# Shaping a nanobody against a phage tail assembly protein

The target, a phage tail assembly protein from Bradyrhizobium: MADGENLNGTAAEPKPAAAPDDKIRITLDKQVVAHGEKISELVFREPTGADIEAAGVPATIDFSVDPPRIAFNQREMSAMMVQLAGVPPSTIKNLSSQDWINAAWRLSRFFVPRLTI

The starting nanobody (VHH): EVQLVESGGGVVQPGGSLRLSCAASGFSISLVNMYWYRQAAGIERELIARISKDGGTTYVDSVKGRFTISRDNSENTMYLQMNSLRAEDTGLYYCAKYEWDFDDFRWELIWGQGTLVTVSS

Folding the sequences together gives this model.
Amino acid sequence: MADGENLNGTAAEPKPAAAPDDKIRITLDKQVVAHGEKISELVFREPTGADIEAAGVPATIDFSVDPPRIAFNQREMSAMMVQLAGVPPSTIKNLSSQDWINAAWRLSRFFVPRLTI
Amino acid sequence: EVQLVESGGGVVQPGGSLRLSCAASGFSISLVNMYWYRQAAGIERELIARISKDGGTTYVDSVKGRFTISRDNSENTMYLQMNSLRAEDTGLYYCAKYEWDFDDFRWELIWGQGTLVTVSS
């Protein structure tokens, strides 16, 4: 086993089956290039406070209308996508509009607060 | 779970007054806009009053000057003071809030069972 890569690699205890991850997976209608390779899927991890500090809060609720409106800050949302997917900014800039909008809506669950306790 | 429970309805004569209450649980009323709707027999529910999360109030013309919406954030309760009641104010009164559906990406209006107000001739 490679040192520093922990495969949970003692033989003493069977590793449980991997839990489903909380990542958001977006199948792209149009391929884009990331790190020199064409990809057809974006995989977003759950954001942290550090991601919000770096990229901003890319979705908010506008309570001035009824029903309220989910408002995106497009620059902050694109920056958030870059961080959460680990892709170059050009990858996000080259998304089709449909793929960008679908990704933004899927990510909005992390930024539109649940107001229940 | 989110719940809204209306109370305070009853039978009054024209010109009378009632105070309706909306007890909320499962969320804080201070974080959202809150609404009063009413429904007369055979008619769709209509919005009559709104209190924004920031405390601003608005009313439809038919109740303006007669009804006052307010809230007590510490008791998580919204109120509707109804004065100078008229026969046309008869109906079921509902409090409501918008809830975001994270699966379908749409707003859904949530309300309670309603409280009946009858303004007898």

Residues are numbered sequentially along each chain, rather than by an antibody scheme. The target's site combines a loop bearing Phe63, Asp66, Pro67 and Pro68, the flanking strand residues Ile61 and Ile70, and a helix presenting Trp105, Arg106 and Arg109. The starting binder meets the loop with all three CDRs, reaches the helix with CDR3, and touches target Leu115, near the C-terminus, with CDR1.

All structures and outcomes here are computed predictions, with no affinity measurements behind them. Each trial is built on and compared with the best design so far, called the parent.

## Trial 1: W107S

Problem: What happens when Trp107 in the binder's CDR3 becomes serine?

Solution: Computed binding goes down sharply, and the parent stays. Trp107 lies against target Ile61, Pro67, Pro68 and Ile70 and hydrogen-bonds to the Pro68 backbone. The variant cannot be placed reliably, probably because serine is too small and polar to cover this hydrophobic patch.

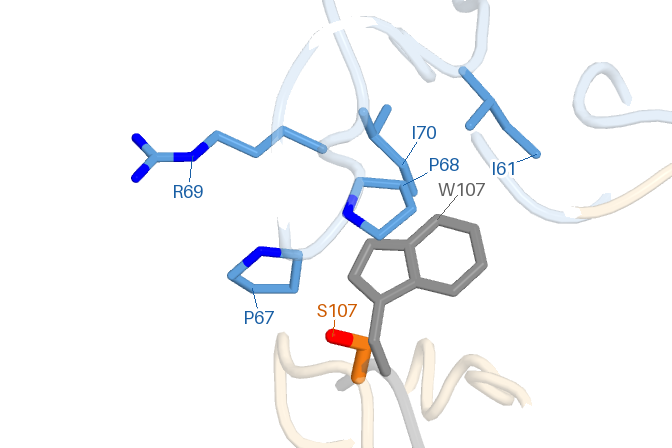
W107S, with the old side chain in gray, the new one in orange, and target Ile61 and Pro67 through Ile70 in blue. Throughout, dashed lines are the polar contacts of just the one model drawn; some don't hold up in repeat predictions, and the text doesn't count them.

## Trial 2: S28R

Problem: How does arginine fare in place of Ser28 in the binder's CDR1?

Solution: It is predicted to be harmless, but brings no gain and is not kept. Ser28 only grazes target Leu115, whereas the longer arginine rests against target Ile117. A new contact does not necessarily make a better design.

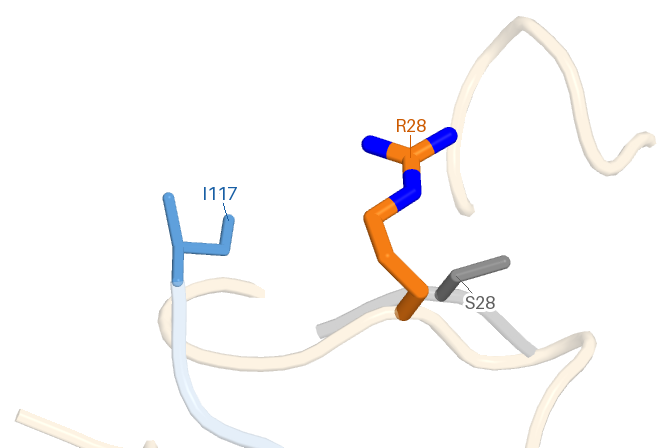
S28R beside target Ile117.

## Trial 3: F102M

Problem: What follows from replacing the binder's CDR3 Phe102 with flexible methionine?

Solution: The predicted effect is neutral, so Phe102 remains. Its ring meets target Arg109, Val112 and Arg114. Methionine keeps only Arg109, and binder Leu31 loses target Leu115. Another sizeable hydrophobic side chain apparently suffices here.

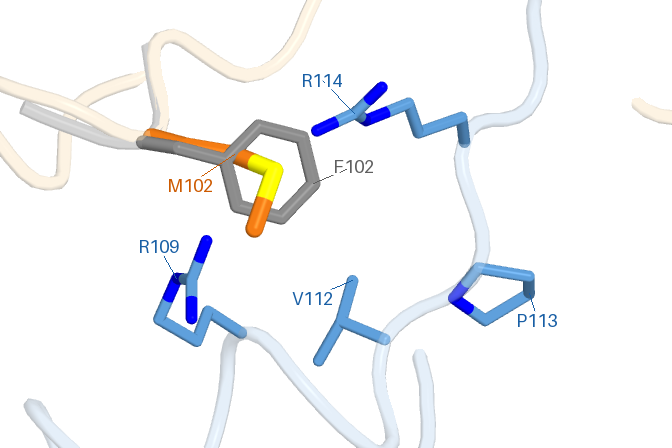
F102M with target Arg109, Val112, Pro113 and Arg114.

## Trial 4: L31W, R50H, E99N and F102Q

Problem: How does the binder respond to L31W in CDR1, R50H in CDR2, and E99N and F102Q in CDR3 together?

Solution: The modelled interface deteriorates severely, leaving no dependable pose, and the set is dropped. In the parent, Leu31 touches target Leu115, Arg50 forms a salt bridge with target Asp66 and a hydrogen bond to the Phe63 backbone, and Glu99 has no stable partner. Losing the arginine's charge, crowding position 31 or making position 102 polar could each hurt, but no substitution can be singled out.

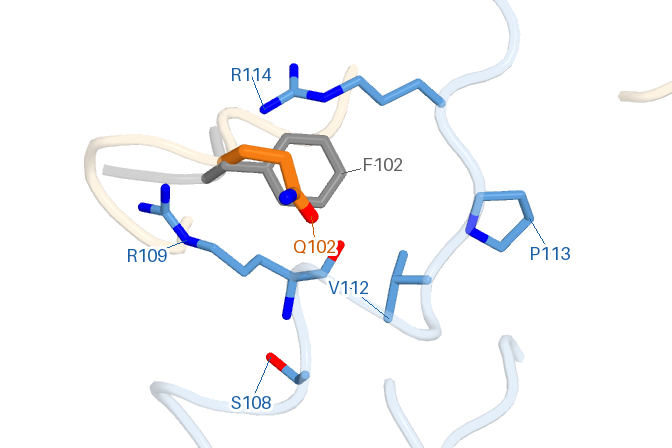
F102Q, with the variant laid onto the parent's pose, near target Ser108, Arg109, Val112 and Arg114.

## Trial 5: Y98S

Problem: What does serine do in place of the binder's CDR3 Tyr98?

Solution: The predicted effect is strongly negative, and tyrosine is retained. Tyr98 sits against target Pro67 and Pro68, and aromatic rings often pair well with proline. Losing that surface may explain why the variant has no convincing placement.

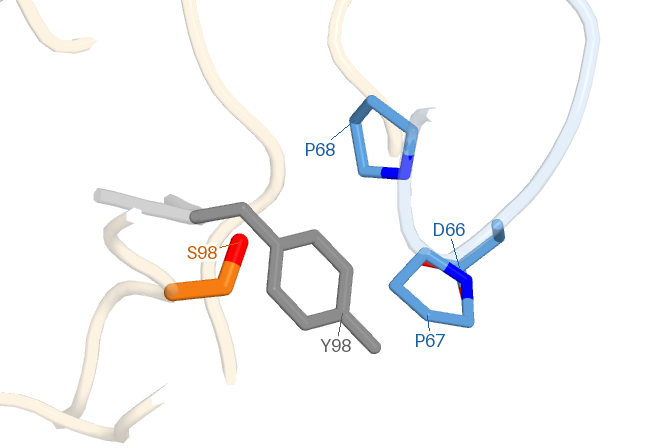
Y98S next to target Asp66, Pro67 and Pro68.

## Trial 6: F105L

Problem: How does leucine compare with Phe105 in the binder's CDR3?

Solution: Computed binding holds about level, and the parent stays. Phenylalanine contacts Trp105 and Arg106 on the target helix, while leucine keeps only the tryptophan. Hydrophobic contact seems to be enough, with or without a ring.

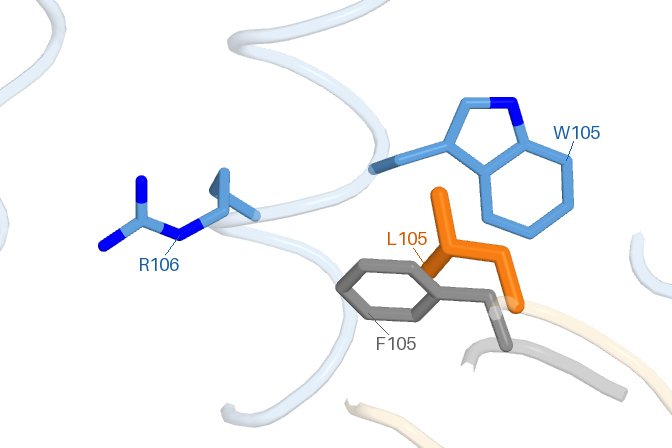
F105L beside target Trp105 and Arg106.

## Trial 7: N33Y

Problem: What comes of changing the binder's CDR1 Asn33 to tyrosine?

Solution: The substitution is predicted to be very harmful and is discarded. Asn33 nestles against target Phe63 and hydrogen-bonds to its backbone. No trustworthy pose emerges with tyrosine, which is probably too bulky for such a close approach.

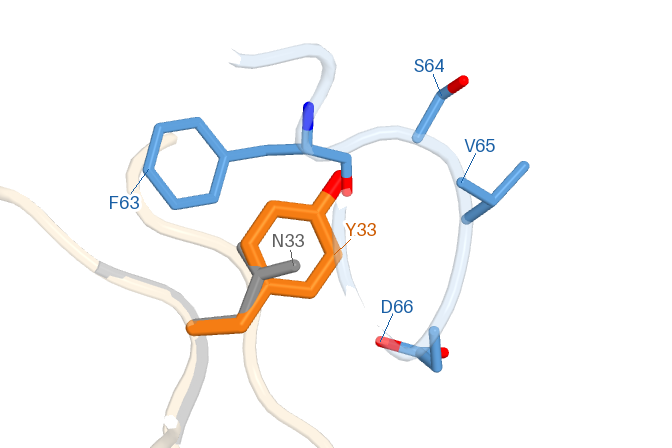
N33Y, with the variant laid onto the parent's pose, by target Phe63 through Asp66.

## Trial 8: K53R

Problem: What happens when Lys53 in the binder's CDR2 becomes arginine?

Solution: Computed binding goes up, and K53R joins the parent. Both side chains are positive and both lie against target Phe63, so the contacts alone do not explain the gain. Arginine's flat guanidinium group may fit the aromatic ring better.

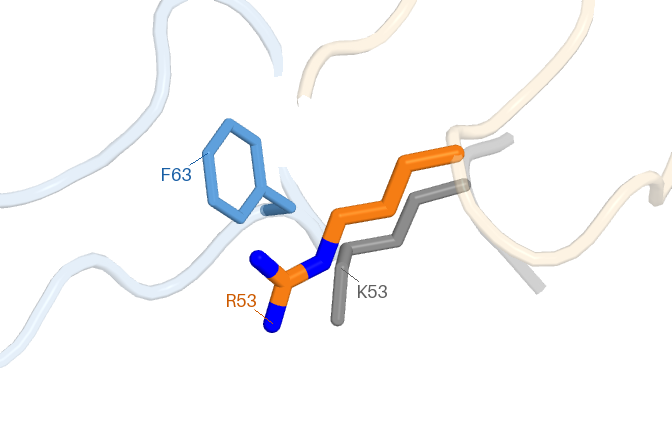
K53R beside target Phe63.

## Trial 9: W100V

Problem: How does valine fare in place of the binder's CDR3 Trp100?

Solution: The modelled interface improves, and W100V is carried forward. Trp100 presses against target Ile70 and Trp105, which valine merely brushes. Binder Phe102 now reaches both, plus target Ser108, while giving up Arg114, and binder Trp107 loses target Ile70. Removing bulk plausibly lets Phe102 settle between strand and helix.

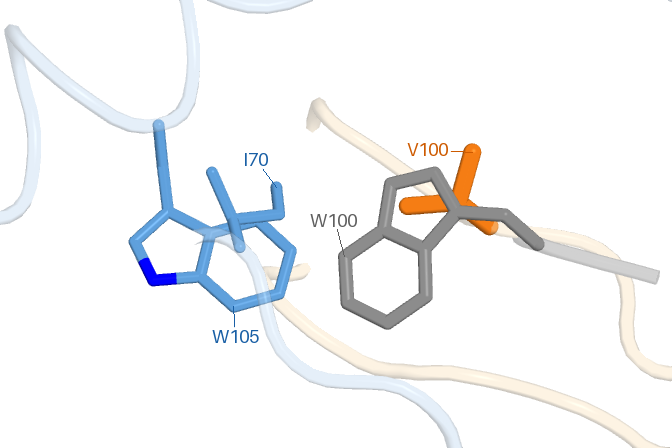
W100V with target Ile70 and Trp105.

## Trial 10: N33H

Problem: What does histidine do in place of the binder's CDR1 Asn33?

Solution: The predicted effect is negative, so Asn33 stays. Histidine preserves both the packing and the backbone hydrogen bond with target Phe63, but binder Tyr98 loses target Asp66. As with tyrosine, though less severely, a larger side chain may disturb the fit around the loop.

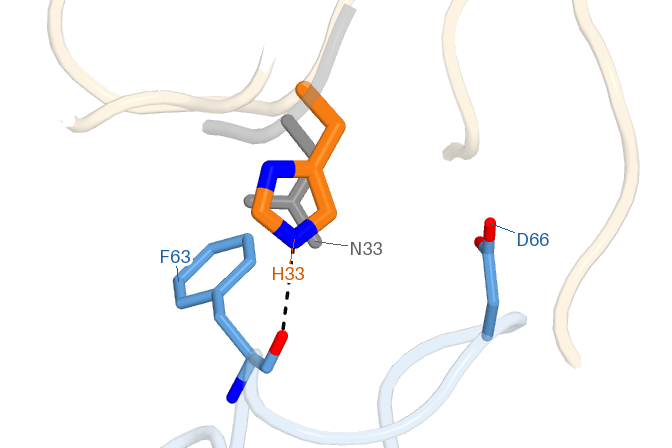
N33H near target Phe63 and Asp66.

## Trial 11: S28T

Problem: What follows when the binder's CDR1 Ser28 becomes threonine?

Solution: Computed binding is essentially unchanged, and the parent stands. Serine's glancing contact with target Leu115 becomes a hydrogen bond between backbones. However, binder Gly26 loses a similar bond to target Ile117, and binder Asn33 no longer packs against target Phe63. The gain and losses may cancel.

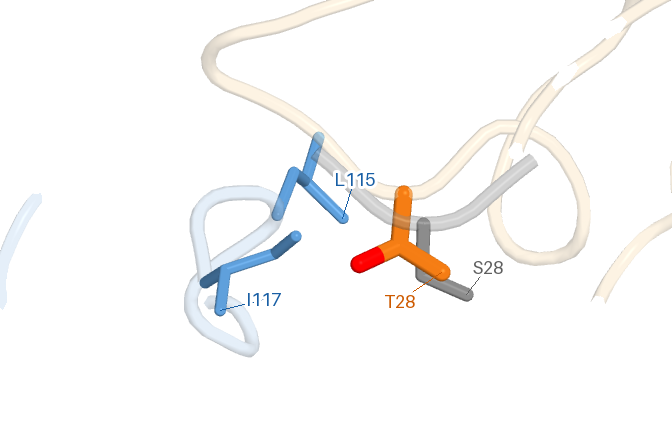
S28T beside target Leu115 and Ile117.

## Trial 12: G56A

Problem: How does the binder respond to alanine at Gly56 in CDR2?

Solution: The change is predicted to be harmless, though it is not adopted. Neither residue has a lasting target contact. Binder Val32 loses its contact with target Leu115 at no evident cost.

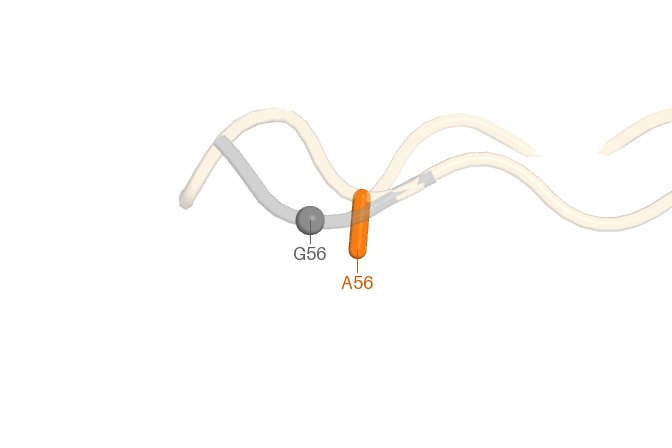
G56A, with no target residue close enough to draw.

## Trial 13: T58S

Problem: What happens when the binder's CDR2 Thr58 becomes serine?

Solution: The modelled interface is about as good as before, and Thr58 remains. Neither residue steadily engages the target, which probably explains why the lost methyl group matters little.

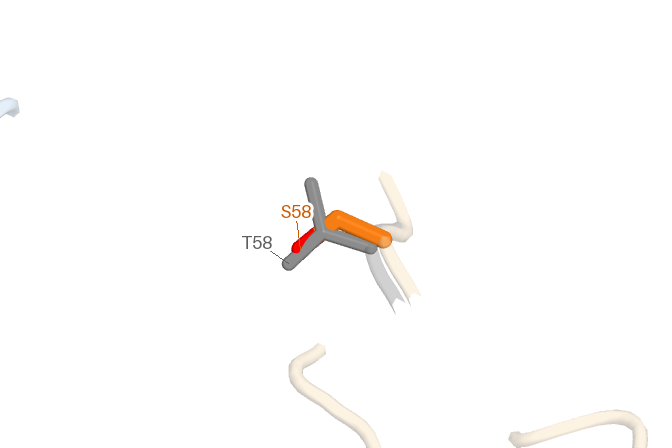
T58S, with no target residue near enough to show.

## Trial 14: D103Q

Problem: How does glutamine compare with Asp103 in the binder's CDR3?

Solution: Computed binding goes down, so aspartate is kept. In this parent, Asp103 forms salt bridges with target Arg106 and Arg109. Neutral glutamine still touches Arg106 but loses the charge pairing, the likely cause of the drop. Elsewhere, binder Val100 gains target Trp105 and binder Val32 loses target Leu115.

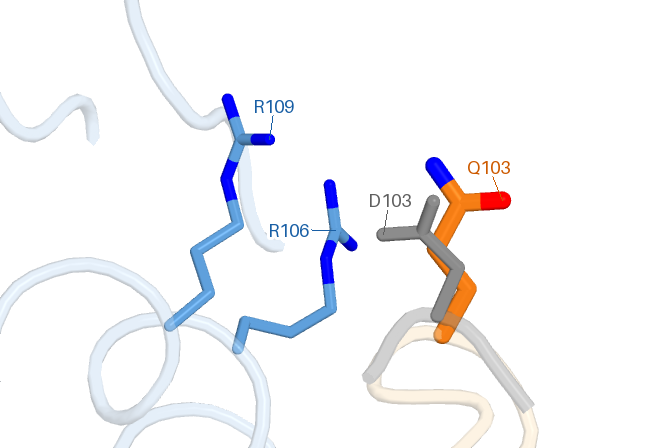
D103Q with target Arg106 and Arg109.

## Trial 15: Y98L

Problem: What does leucine do in place of the binder's CDR3 Tyr98?

Solution: The modelled interface deteriorates greatly, and Tyr98 stays. Tyrosine spans target Asp66, Pro67 and Pro68, whereas leucine reaches only Pro67. Binder Val32 and Asn33 also lose their hold on target Phe63. Together with Y98S, this suggests that the position needs a broad ring, beyond simple hydrophobicity.

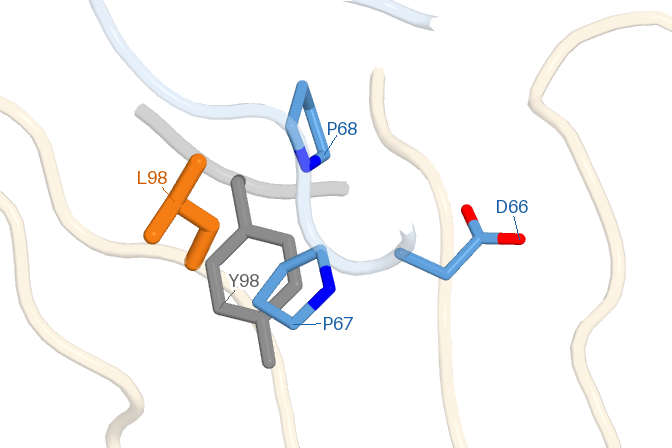
Y98L next to target Asp66, Pro67 and Pro68.

## Trial 16: S28T, S30D, E99G and W107F

Problem: What comes of combining S28T and S30D in the binder's CDR1 with E99G and W107F in CDR3?

Solution: The predicted effect is positive, and all four enter the parent. Thr28 again makes a backbone hydrogen bond with target Leu115. Position 30 has no steady contact before or after, and Gly99 gives up glutamate's faint touch on target Thr116. Phe107 loses target Pro67 and the hydrogen bond to Pro68, but still packs against Ile61 and Pro68 and adds Arg69, Ile70 and Trp105.

Elsewhere, binder Leu31 and Val32 gain target Thr116, and binder Val100 gains target Ile117. Binder Gly26 loses its bond to Ile117, while binder Val32 and Arg50 stop packing against target Leu115 and Asp66, respectively. Glycine might make room for the target's C-terminus, but this trial isolates no single cause.

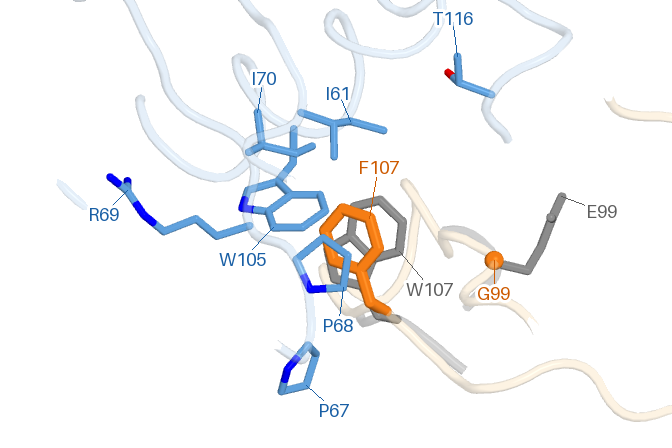
W107F and E99G among target Ile61, Pro67 through Ile70, Trp105 and Thr116.

## Trial 17: F107W

Problem: What happens when the binder's CDR3 Phe107 returns to tryptophan?

Solution: Computed binding hardly moves, so Phe107 remains. Tryptophan recovers target Pro67 and the Pro68 backbone hydrogen bond but gives up Arg69, Ile70 and Trp105. Binder Asn33 gains a hydrogen bond to target Asp66. Either aromatic side chain seems to serve, so W107F alone is unlikely to explain the preceding gain.

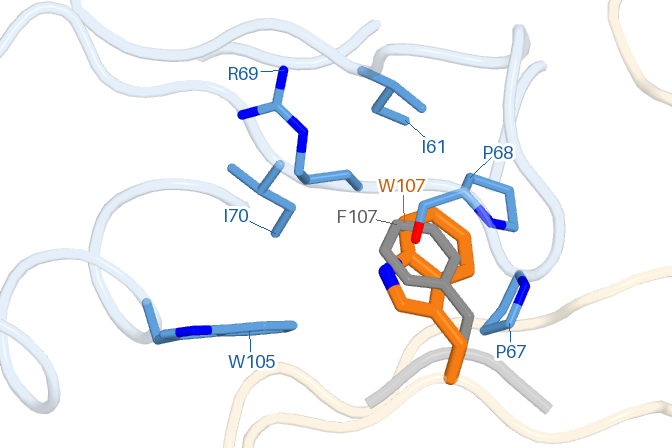
F107W with target Ile61, Pro67 through Ile70 and Trp105.

## The final design

The best design comes from trial 16 and carries S28T, S30D, K53R, E99G, W100V and W107F. Its predicted binding is far better than that of the start, and its interface is modelled with confidence.

Its sequence: EVQLVESGGGVVQPGGSLRLSCAASGFTIDLVNMYWYRQAAGIERELIARISRDGGTTYVDSVKGRFTISRDNSENTMYLQMNSLRAEDTGLYYCAKYGVDFDDFRFELIWGQGTLVTVSS

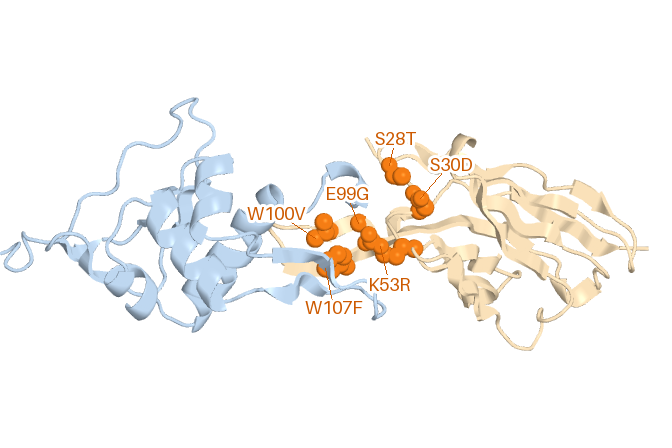
The final complex, with the target pale blue, the binder pale orange and side chains that differ from the start as orange spheres.

## What this target wants from a binder

Around the target loop, the predictions favor aromatic side chains: binder Tyr98 against the prolines, and phenylalanine or tryptophan at binder position 107. Target Phe63 is best served by compact Asn33 at its backbone and Arg53 packed against it. Binder Tyr35 and Arg50 supply polar partners for target Asp66, though neither is tested alone.

Along the helix, the models prefer a negative charge at binder position 103, facing target Arg106 and Arg109. Binder positions 102 and 105 each tolerate the hydrophobic alternative tried, and valine is favored over tryptophan at 100. Binder Thr28, Asp30, Gly99 and Phe107 show a predicted benefit only as a group.

The predictions argue against removing the ring at binder position 98 or 107, enlarging Asn33, or neutralizing Asp103. Small substitutions away from the interface, as at 56 and 58, are expected to achieve little.